# Fitting a helical minibinder to Rhodothermus cytochrome c

How can a small helical protein grip a surface made mostly of loops? This site on a class I cytochrome c from Rhodothermus mixes greasy side chains with polar groups and exposed backbone. A binder has to cover the former while replacing the hydrogen bonds that the latter would otherwise make with water.

Target sequence: MRTLQVVLLGLAVLAACRSEGQTPSASSEDQVLQLGRRVFQNYCATCHQPNGQGVPGIYPPLTPNEWVQGDKGRLIRLVLHGAQGEMKVGEEVYNNVMTAHDFLTDEQIAAVLTFIRQNFGNQADPVTPEEVAAVRAASRQQGPWDPAVLWEQTGIPQGGD

Starting binder: METPEEVFDEYLKAAKNPEAKKFALLMKENFEKQIKEKPSPEYEKLYAQGAKAQMRAEALRQQ

Backbone model:
Amino acid sequence: MRTLQVVLLGLAVLAACRSEGQTPSASSEDQVLQLGRRVFQNYCATCHQPNGQGVPGIYPPLTPNEWVQGDKGRLIRLVLHGAQGEMKVGEEVYNNVMTAHDFLTDEQIAAVLTFIRQNFGNQADPVTPEEVAAVRAASRQQGPWDPAVLWEQTGIPQGGD
Amino acid sequence: METPEEVFDEYLKAAKNPEAKKFALLMKENFEKQIKEKPSPEYEKLYAQGAKAQMRAEALRQQ
Repeated sequence: MRTLQVVLLGLAVLAACRSEGQTPSASSEDQVLQLGRRVFQNYCATCHQPNGQGVPGIYPPLTPNEWVQGDKGRLIRLVLHGAQGEMKVGEEVYNNVMTAHDFLTDEQIAAVLTFIRQNFGNQADPVTPEEVAAVRAASRQQGPWDPAVLWEQTGIPQGGD
Repeated sequence: METPEEVFDEYLKAAKNPEAKKFALLMKENFEKQIKEKPSPEYEKLYAQGAKAQMRAEALRQQ
């Protein structure tokens, strides 16, 4: 029957197209990291350097340390409102100023913190825009933070704050 | 090549509001506290580049 071979050819073509439509679910995570990379390049890399190594004696590294891989709420507060004064990062002490970045959107801050927490040798869980929004709403602190005070400012505020 | 002092002074001269002036003075004071001897040219370059980036970010914050 000639019509049977035409149907089989049609099914094979449709099956090939359907296989091409299976995009990996990781594409949304890649888009977050791409945005985070752009925000990092635009607002962070001049100080922390493109490789996240910082500048000895001036700007702290973003390689694995207790600030980058630690409490997300504390890290969000640091980026939103900045810091001034002595700050221990690993075994080193820095004493500089980081300006507030609260002009960035919650999405931009979540993306750049996710990028930092998953690059430069870090392997920490992502930051969401909802977590940034919660911290922003609860932390009306005008910058910059004293790092010793900021160290105790932990957690993501729960609803109703 | 701009020095950190030139960066702070140019921004202070251009600053239009008290909060922008306050931030620039904070950065200048912080730099002066850390300088005990004439810094290397490389130290000054890297410091000045970061200072300019922070002043741009502060200007965006003040809009």

All structures here are computed, and so is every judgment that binding rises, falls or holds; nothing is measured. Each round changes the binder and compares it with the baseline, the best design so far.

## Round 1: Phe23Met

Binder Phe23, in helix 2, rests on target Val97 and Thr99. In the model, Phe23Met appears to compromise binding, so it is dropped. Methionine keeps both partners and reaches target Pro144, but a flexible chain may cover this patch less well than a flat ring.

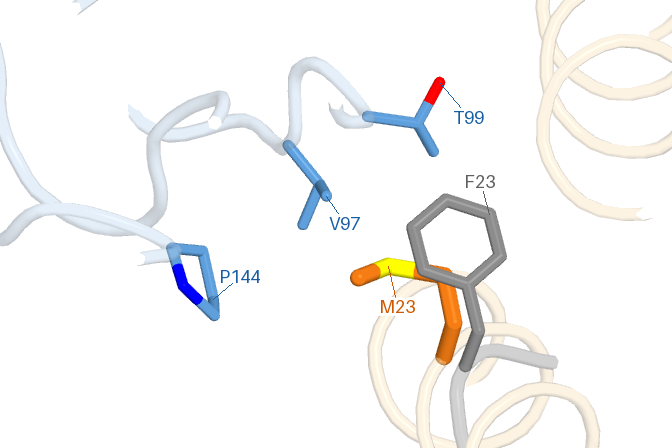
Phe23Met near target Val97, Thr99 and Pro144, with the old side chain gray, the new one orange and target residues blue. Dashes in these pictures mark polar contacts in a single prediction; the text goes by what most predictions agree on, which may be fewer bonds.

## Round 2: Ala53Met

Binder Ala53, in helix 3, touches target Thr46. It seems that Ala53Met is inconsequential for predicted binding, and alanine stays. Methionine finds no additional partner, which suggests there is room here but little to gain from it.

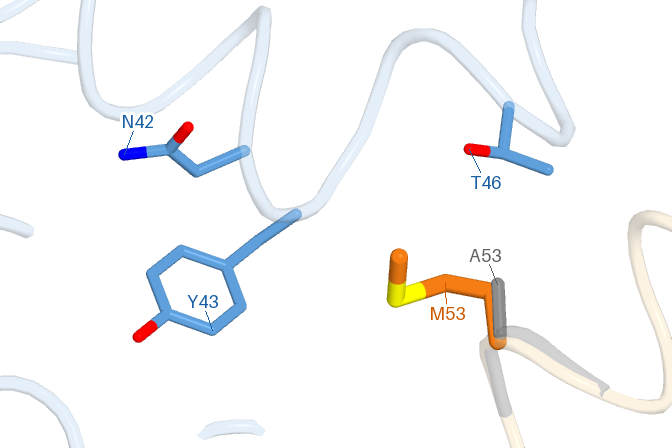
Ala53Met near target Asn42, Tyr43 and Thr46.

## Round 3: Arg61Tyr

At the end of helix 3, binder Arg61 lies against target Ala100, Asp102 and Phe103, forming a salt bridge with the aspartate. Predicted binding with Arg61Tyr worsens sharply, and the change is discarded. No reliable pose emerges. Tyrosine cannot supply the positive charge, which probably helps anchor this end of the helix.

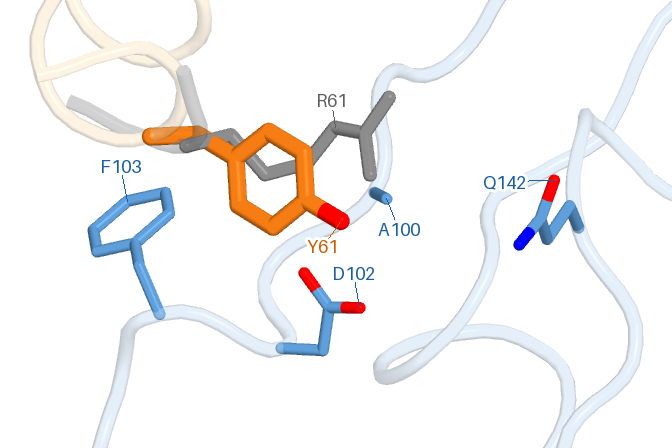
Arg61Tyr near target Ala100, Asp102 and Phe103.

## Round 4: Gln54Glu

Binder Gln54, in helix 3, hydrogen-bonds to the backbone of target Val97 and Thr99 and leans on Met98. The Gln54Glu mutant shows greatly diminished computed binding and is rejected. The Val97 bond disappears, as do hydrogen bonds from binder Asn30 and Tyr47. Glutamate has the right shape, but it likely fails because it lacks the amide's hydrogen-bond donor and brings a charge into the interface.

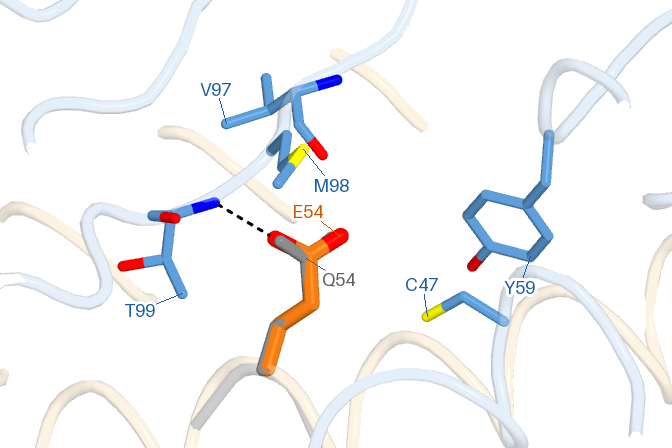
Gln54Glu near target Val97, Met98 and Thr99.

## Round 5: Tyr43Arg

Binder Tyr43, early in helix 3, contacts target Ile58. Predicted affinity with Tyr43Arg shows no real departure from the baseline, so tyrosine remains. Arginine still meets Ile58 and adds a hydrogen bond to the backbone of target Pro56. Its long stem may stand in for the ring.

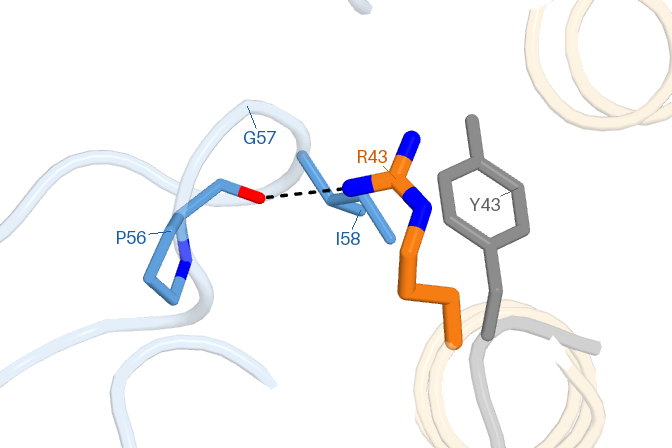
Tyr43Arg near target Pro56, Gly57 and Ile58.

## Round 6: Gln34Asn/Leu60Ile

Binder Gln34, in helix 2, hydrogen-bonds to the backbone of target Asn95, while binder Leu60, in helix 3, touches target Phe103. With Gln34Asn/Leu60Ile, the target is expected to be held more tightly, and this becomes the baseline. Both new residues keep the same partners, so the contacts do not explain the gain, and neither change can be credited alone.

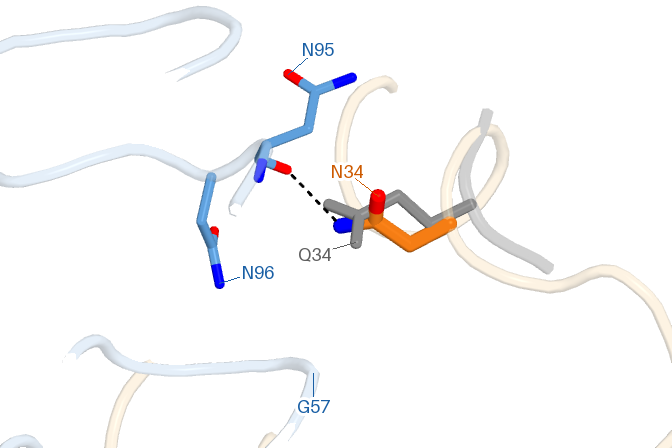
Gln34Asn near target Gly57, Asn95 and Asn96.

## Round 7: Phe23Tyr/Arg61Phe

This round replaces both the binder's ring on target Val97 and Thr99 and its salt bridge to target Asp102. By the prediction, Phe23Tyr/Arg61Phe appears to compromise binding severely, and the pair is dropped. The model cannot place the binder with confidence. Losing the arginine could be enough, as round 3 suggests, so little is learned about Tyr23.

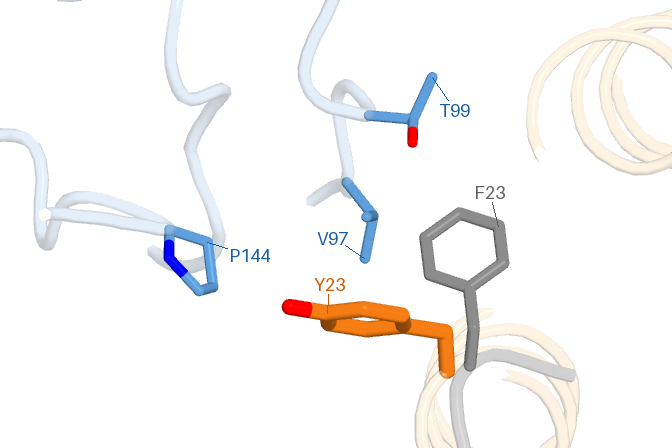
Phe23Tyr, laid onto the earlier design's pose, near target Val97, Thr99 and Pro144.

## Round 8: Asn30Phe

Binder Asn30, in helix 2, hydrogen-bonds to target Asn96 and the Asn95 backbone, and also touches Val97. It seems that Asn30Phe is favorable to predicted binding, and it joins the baseline. The ring spreads across target Gln84, Gly85, Asn95, Asn96 and Val97, and binder Ile35 comes into contact too. Broader coverage apparently outweighs the lost hydrogen bonds, including that from binder Tyr47 to target Asn96. Even polar residues offer surfaces that a ring can lie on.

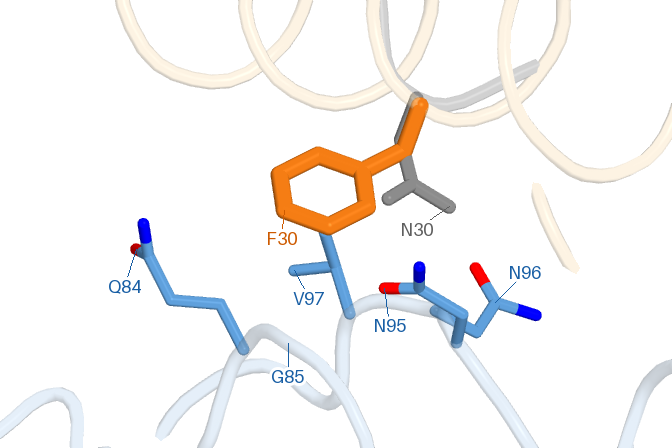
Asn30Phe near target Gln84, Gly85, Asn95, Asn96 and Val97.

## Round 9: Tyr47Phe

Binder Tyr47, in helix 3, sits on target Ile58 and makes a backbone hydrogen bond with target Tyr59. Modelled binding with Tyr47Phe worsens greatly, so tyrosine is kept. Both contacts survive, but binder Leu26 loses target Val97, and binder Phe30 loses target Gln84 and Gly85. The hydroxyl may help position helix 2, though its direct contacts do not account for the drop.

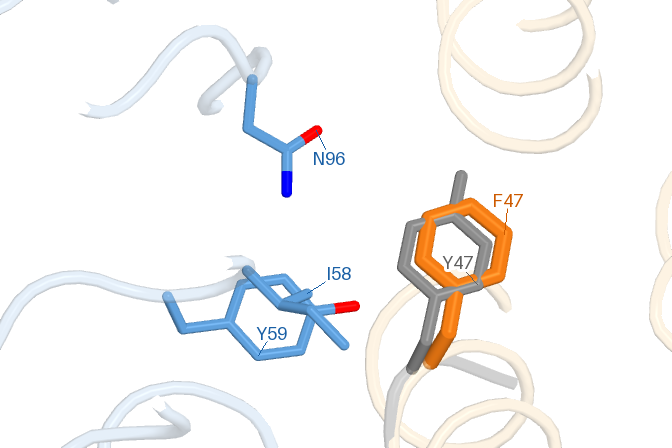
Tyr47Phe near target Ile58, Tyr59 and Asn96.

## Round 10: Glu58Gln

Binder Glu58, in helix 3, hydrogen-bonds to target Thr99. In the Glu58Gln mutant, predicted binding is much diminished, and the baseline stands. The bond persists, while binder Ala51 and Gln54 lose contacts with target Tyr59 and Cys47, respectively. A charged carboxylate may be the stronger acceptor for threonine, but that explanation is tentative.

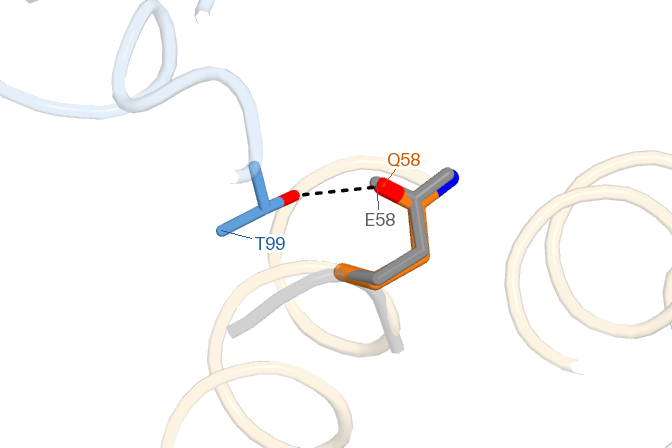
Glu58Gln near target Thr99.

## Round 11: Phe30Gln

Binder Phe30 spans the target's Gln84–Gly85 and Asn95–Val97 segments. Computed affinity with Phe30Gln declines from the baseline, and the ring stays. Glutamine restores hydrogen bonding to Asn95 but reaches neither Gln84 nor Gly85. As in round 8, coverage seems to matter more here than polar pairing.

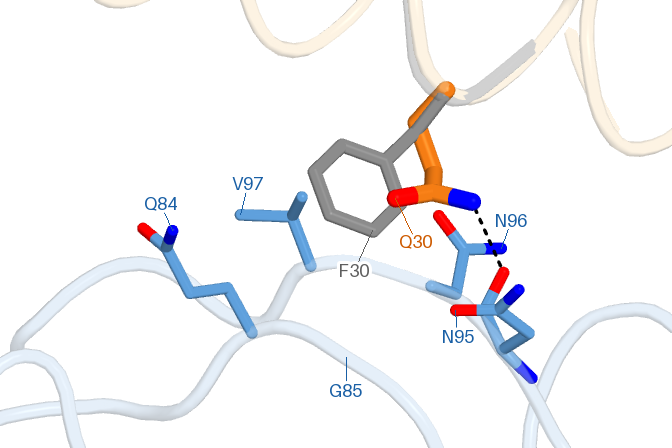
Phe30Gln near target Gln84, Gly85, Asn95, Asn96 and Val97.

## Round 12: Arg61Phe

Binder Arg61, the partner of target Asp102 and a neighbor of Ala100 and Phe103, is now changed alone. Should Arg61Phe be adopted, the target is predicted to be held far more weakly, so it is declined. Again there is no dependable pose. This change suffices to explain round 7, and it suggests that an aromatic ring cannot make up for the salt bridge.

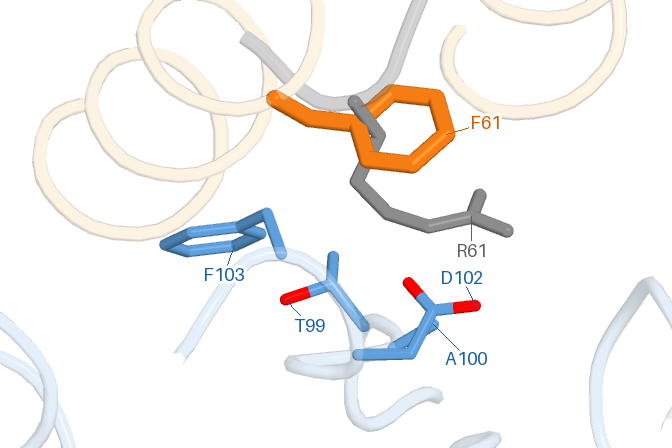
Arg61Phe near target Thr99, Ala100, Asp102 and Phe103.

## Round 13: Phe23Val

Binder Phe23 still covers target Val97 and Thr99. In the calculation, Phe23Val appears to weaken binding greatly and is set aside. Valine only grazes those residues, and binder Leu26 and Phe30 lose contacts as well. It is probably too short to support this part of helix 2 against the target.

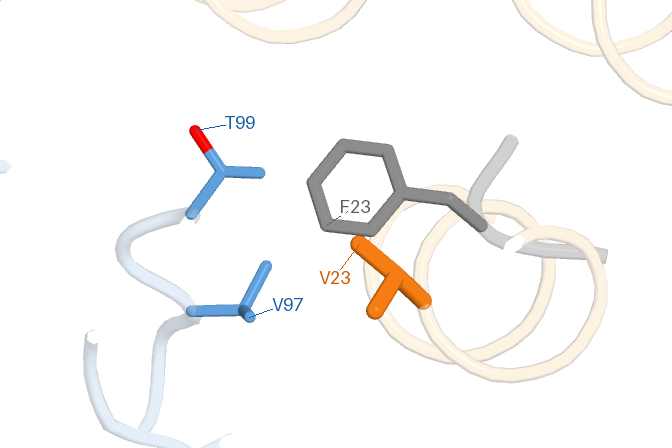
Phe23Val near target Val97 and Thr99.

## Round 14: Tyr43Leu

In the current baseline, binder Tyr43 lies across target Val55, Pro56 and Ile58. It seems that Tyr43Leu is strongly unfavorable to predicted binding, and it is not kept. Leucine only brushes Val55 and Pro56. Since arginine was tolerated earlier, reach may count for more than hydrophobicity.

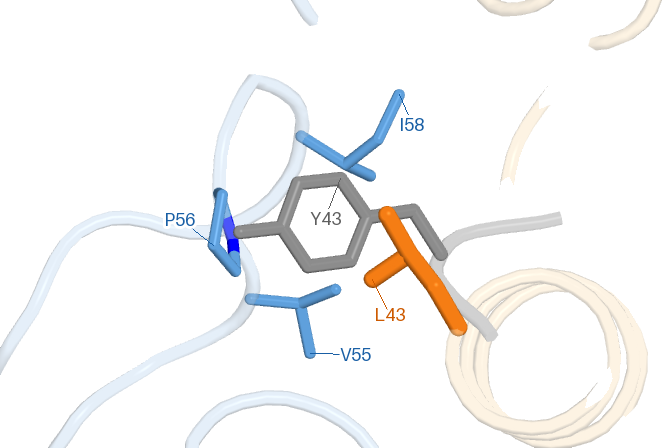
Tyr43Leu near target Val55, Pro56 and Ile58.

## Round 15: Tyr43Glu

The same binder tyrosine, on target Val55, Pro56 and Ile58, now gives way to an acid. Expected binding with Tyr43Glu worsens sharply, leaving the baseline unchanged. Glutamate makes no lasting contact. It is shorter than tyrosine or arginine, and its carboxylate probably suits neither the greasy side chains nor the backbone carbonyls of this loop.

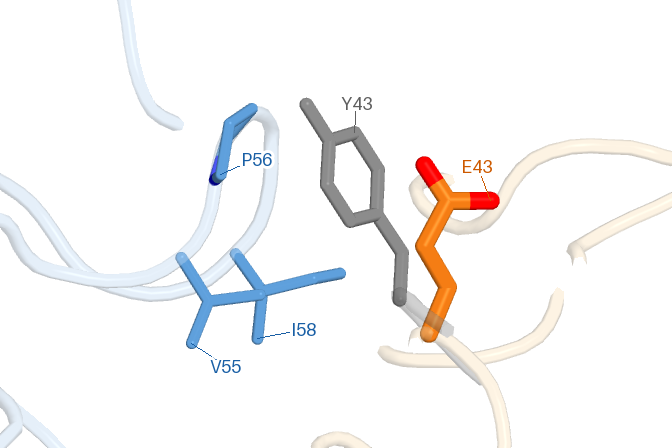
Tyr43Glu near target Val55, Pro56 and Ile58.

## Round 16: Ala57Trp

Binder Ala57, in helix 3, touches target Phe103. The Ala57Trp mutant roughly preserves computed binding and is not carried forward. Tryptophan adds contacts with target Tyr43 and Thr99, but binder Ile60 loses its hold on Phe103. The gain and loss may cancel.

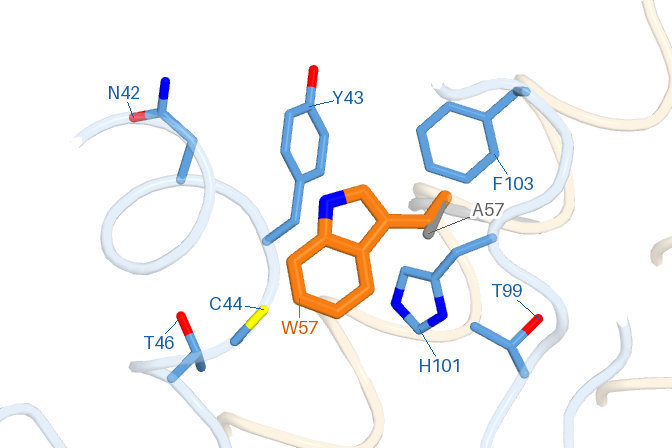
Ala57Trp near target Tyr43, Thr99 and Phe103.

## Round 17: Phe23Met/Phe30Leu

Binder Phe23 and Phe30 share target Val97, with the former extending to Thr99 and the latter to Gln84, Gly85, Asn95 and Asn96. Predicted affinity with Phe23Met/Phe30Leu falls far below the baseline, so both rings remain. Methionine keeps its partners, while leucine retains only Asn95 and Asn96. The smaller footprint likely hurts, but Phe23Met was already unfavorable alone, so the loss cannot be assigned to leucine only.

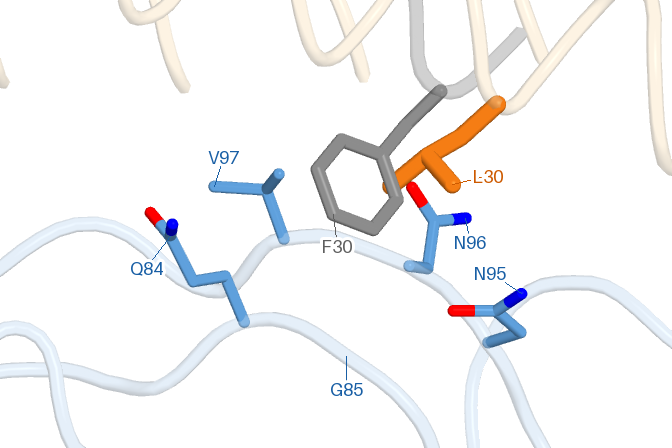
Phe30Leu near target Gln84, Gly85, Asn95, Asn96 and Val97.

## Round 18: Pro39Leu

Binder Pro39, in the loop between helices 2 and 3, has no consistent contact with the target. With Pro39Leu in place, the target is predicted to be held more tightly, making this the new baseline. Leucine reaches target Ile58, although binder Ile35 loses that contact and binder Asn34 releases target Asn95. The longer nonpolar chain may cover Ile58 better, and removing proline may also let the loop adjust.

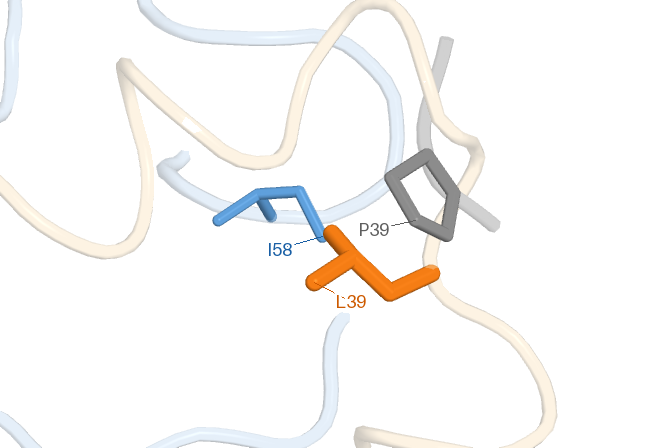
Pro39Leu near target Ile58.

## Round 19: Phe23His/Leu46Ala

Binder Phe23 rests on target Val97 and Thr99, and binder Leu46, in helix 3, on target Val55. In the model, Phe23His/Leu46Ala appears to be neutral for binding, and the baseline is retained. Histidine trades packing for a hydrogen bond to Thr99, while alanine still touches Val55. Each may be tolerated, or one may offset the other.

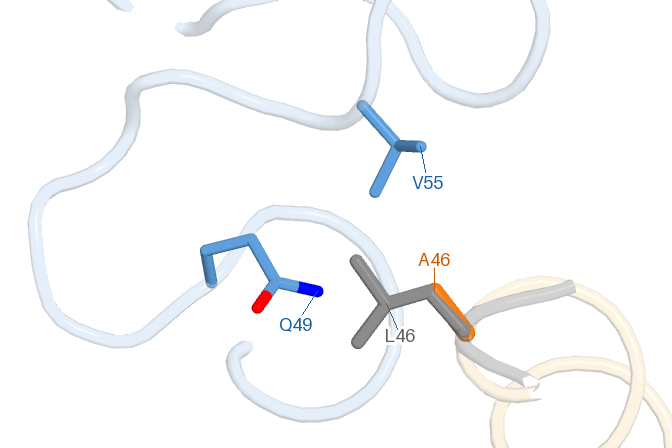
Leu46Ala near target Gln49 and Val55.

## The resulting design

The best design is that of round 18, carrying Asn30Phe, Gln34Asn, Pro39Leu and Leu60Ile. It is predicted to bind far better than the starting binder, with a confidently modelled interface.

Final binder: METPEEVFDEYLKAAKNPEAKKFALLMKEFFEKNIKEKLSPEYEKLYAQGAKAQMRAEAIRQQ

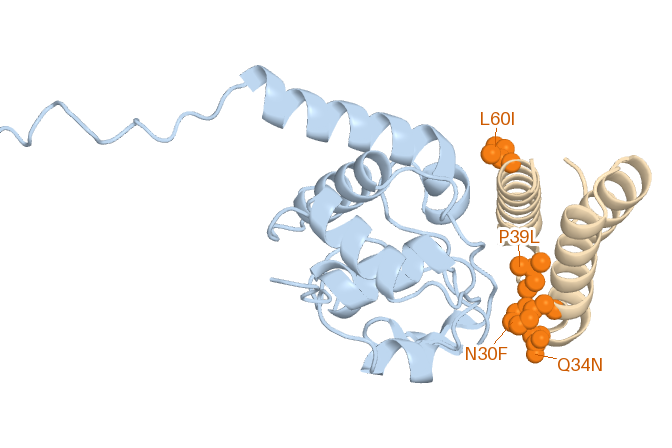
The final complex, with the target pale blue, the binder pale orange and side chains that differ from the start shown as orange spheres.

## What this target wants from a binder

On helix 3, the predictions favor precise polar chemistry: binder Arg61 paired with target Asp102, the Gln54 amide against the backbone of target Val97 and Thr99, and the Glu58 carboxylate at target Thr99. Binder Tyr47 is best left with its hydroxyl, though the reason is unclear.

On helix 2, they favor broad rings, with binder Phe30 over the target's Gly85 and Asn95–Val97 and binder Phe23 over target Val97 and Thr99. Histidine at 23 is tolerated alongside Leu46Ala. The target's Val55–Ile58 loop suits a long side chain at binder position 43, tyrosine or perhaps arginine, and a leucine at 39. Asn34 and Ile60 are supported only as a pair.

The predictions argue against aromatics at binder position 61, swapping acid and amide at 54 or 58, the non-aromatic side chains tried at 23 and 30, and leucine or glutamate at 43. Extra bulk at 53 or 57 brings no computed benefit.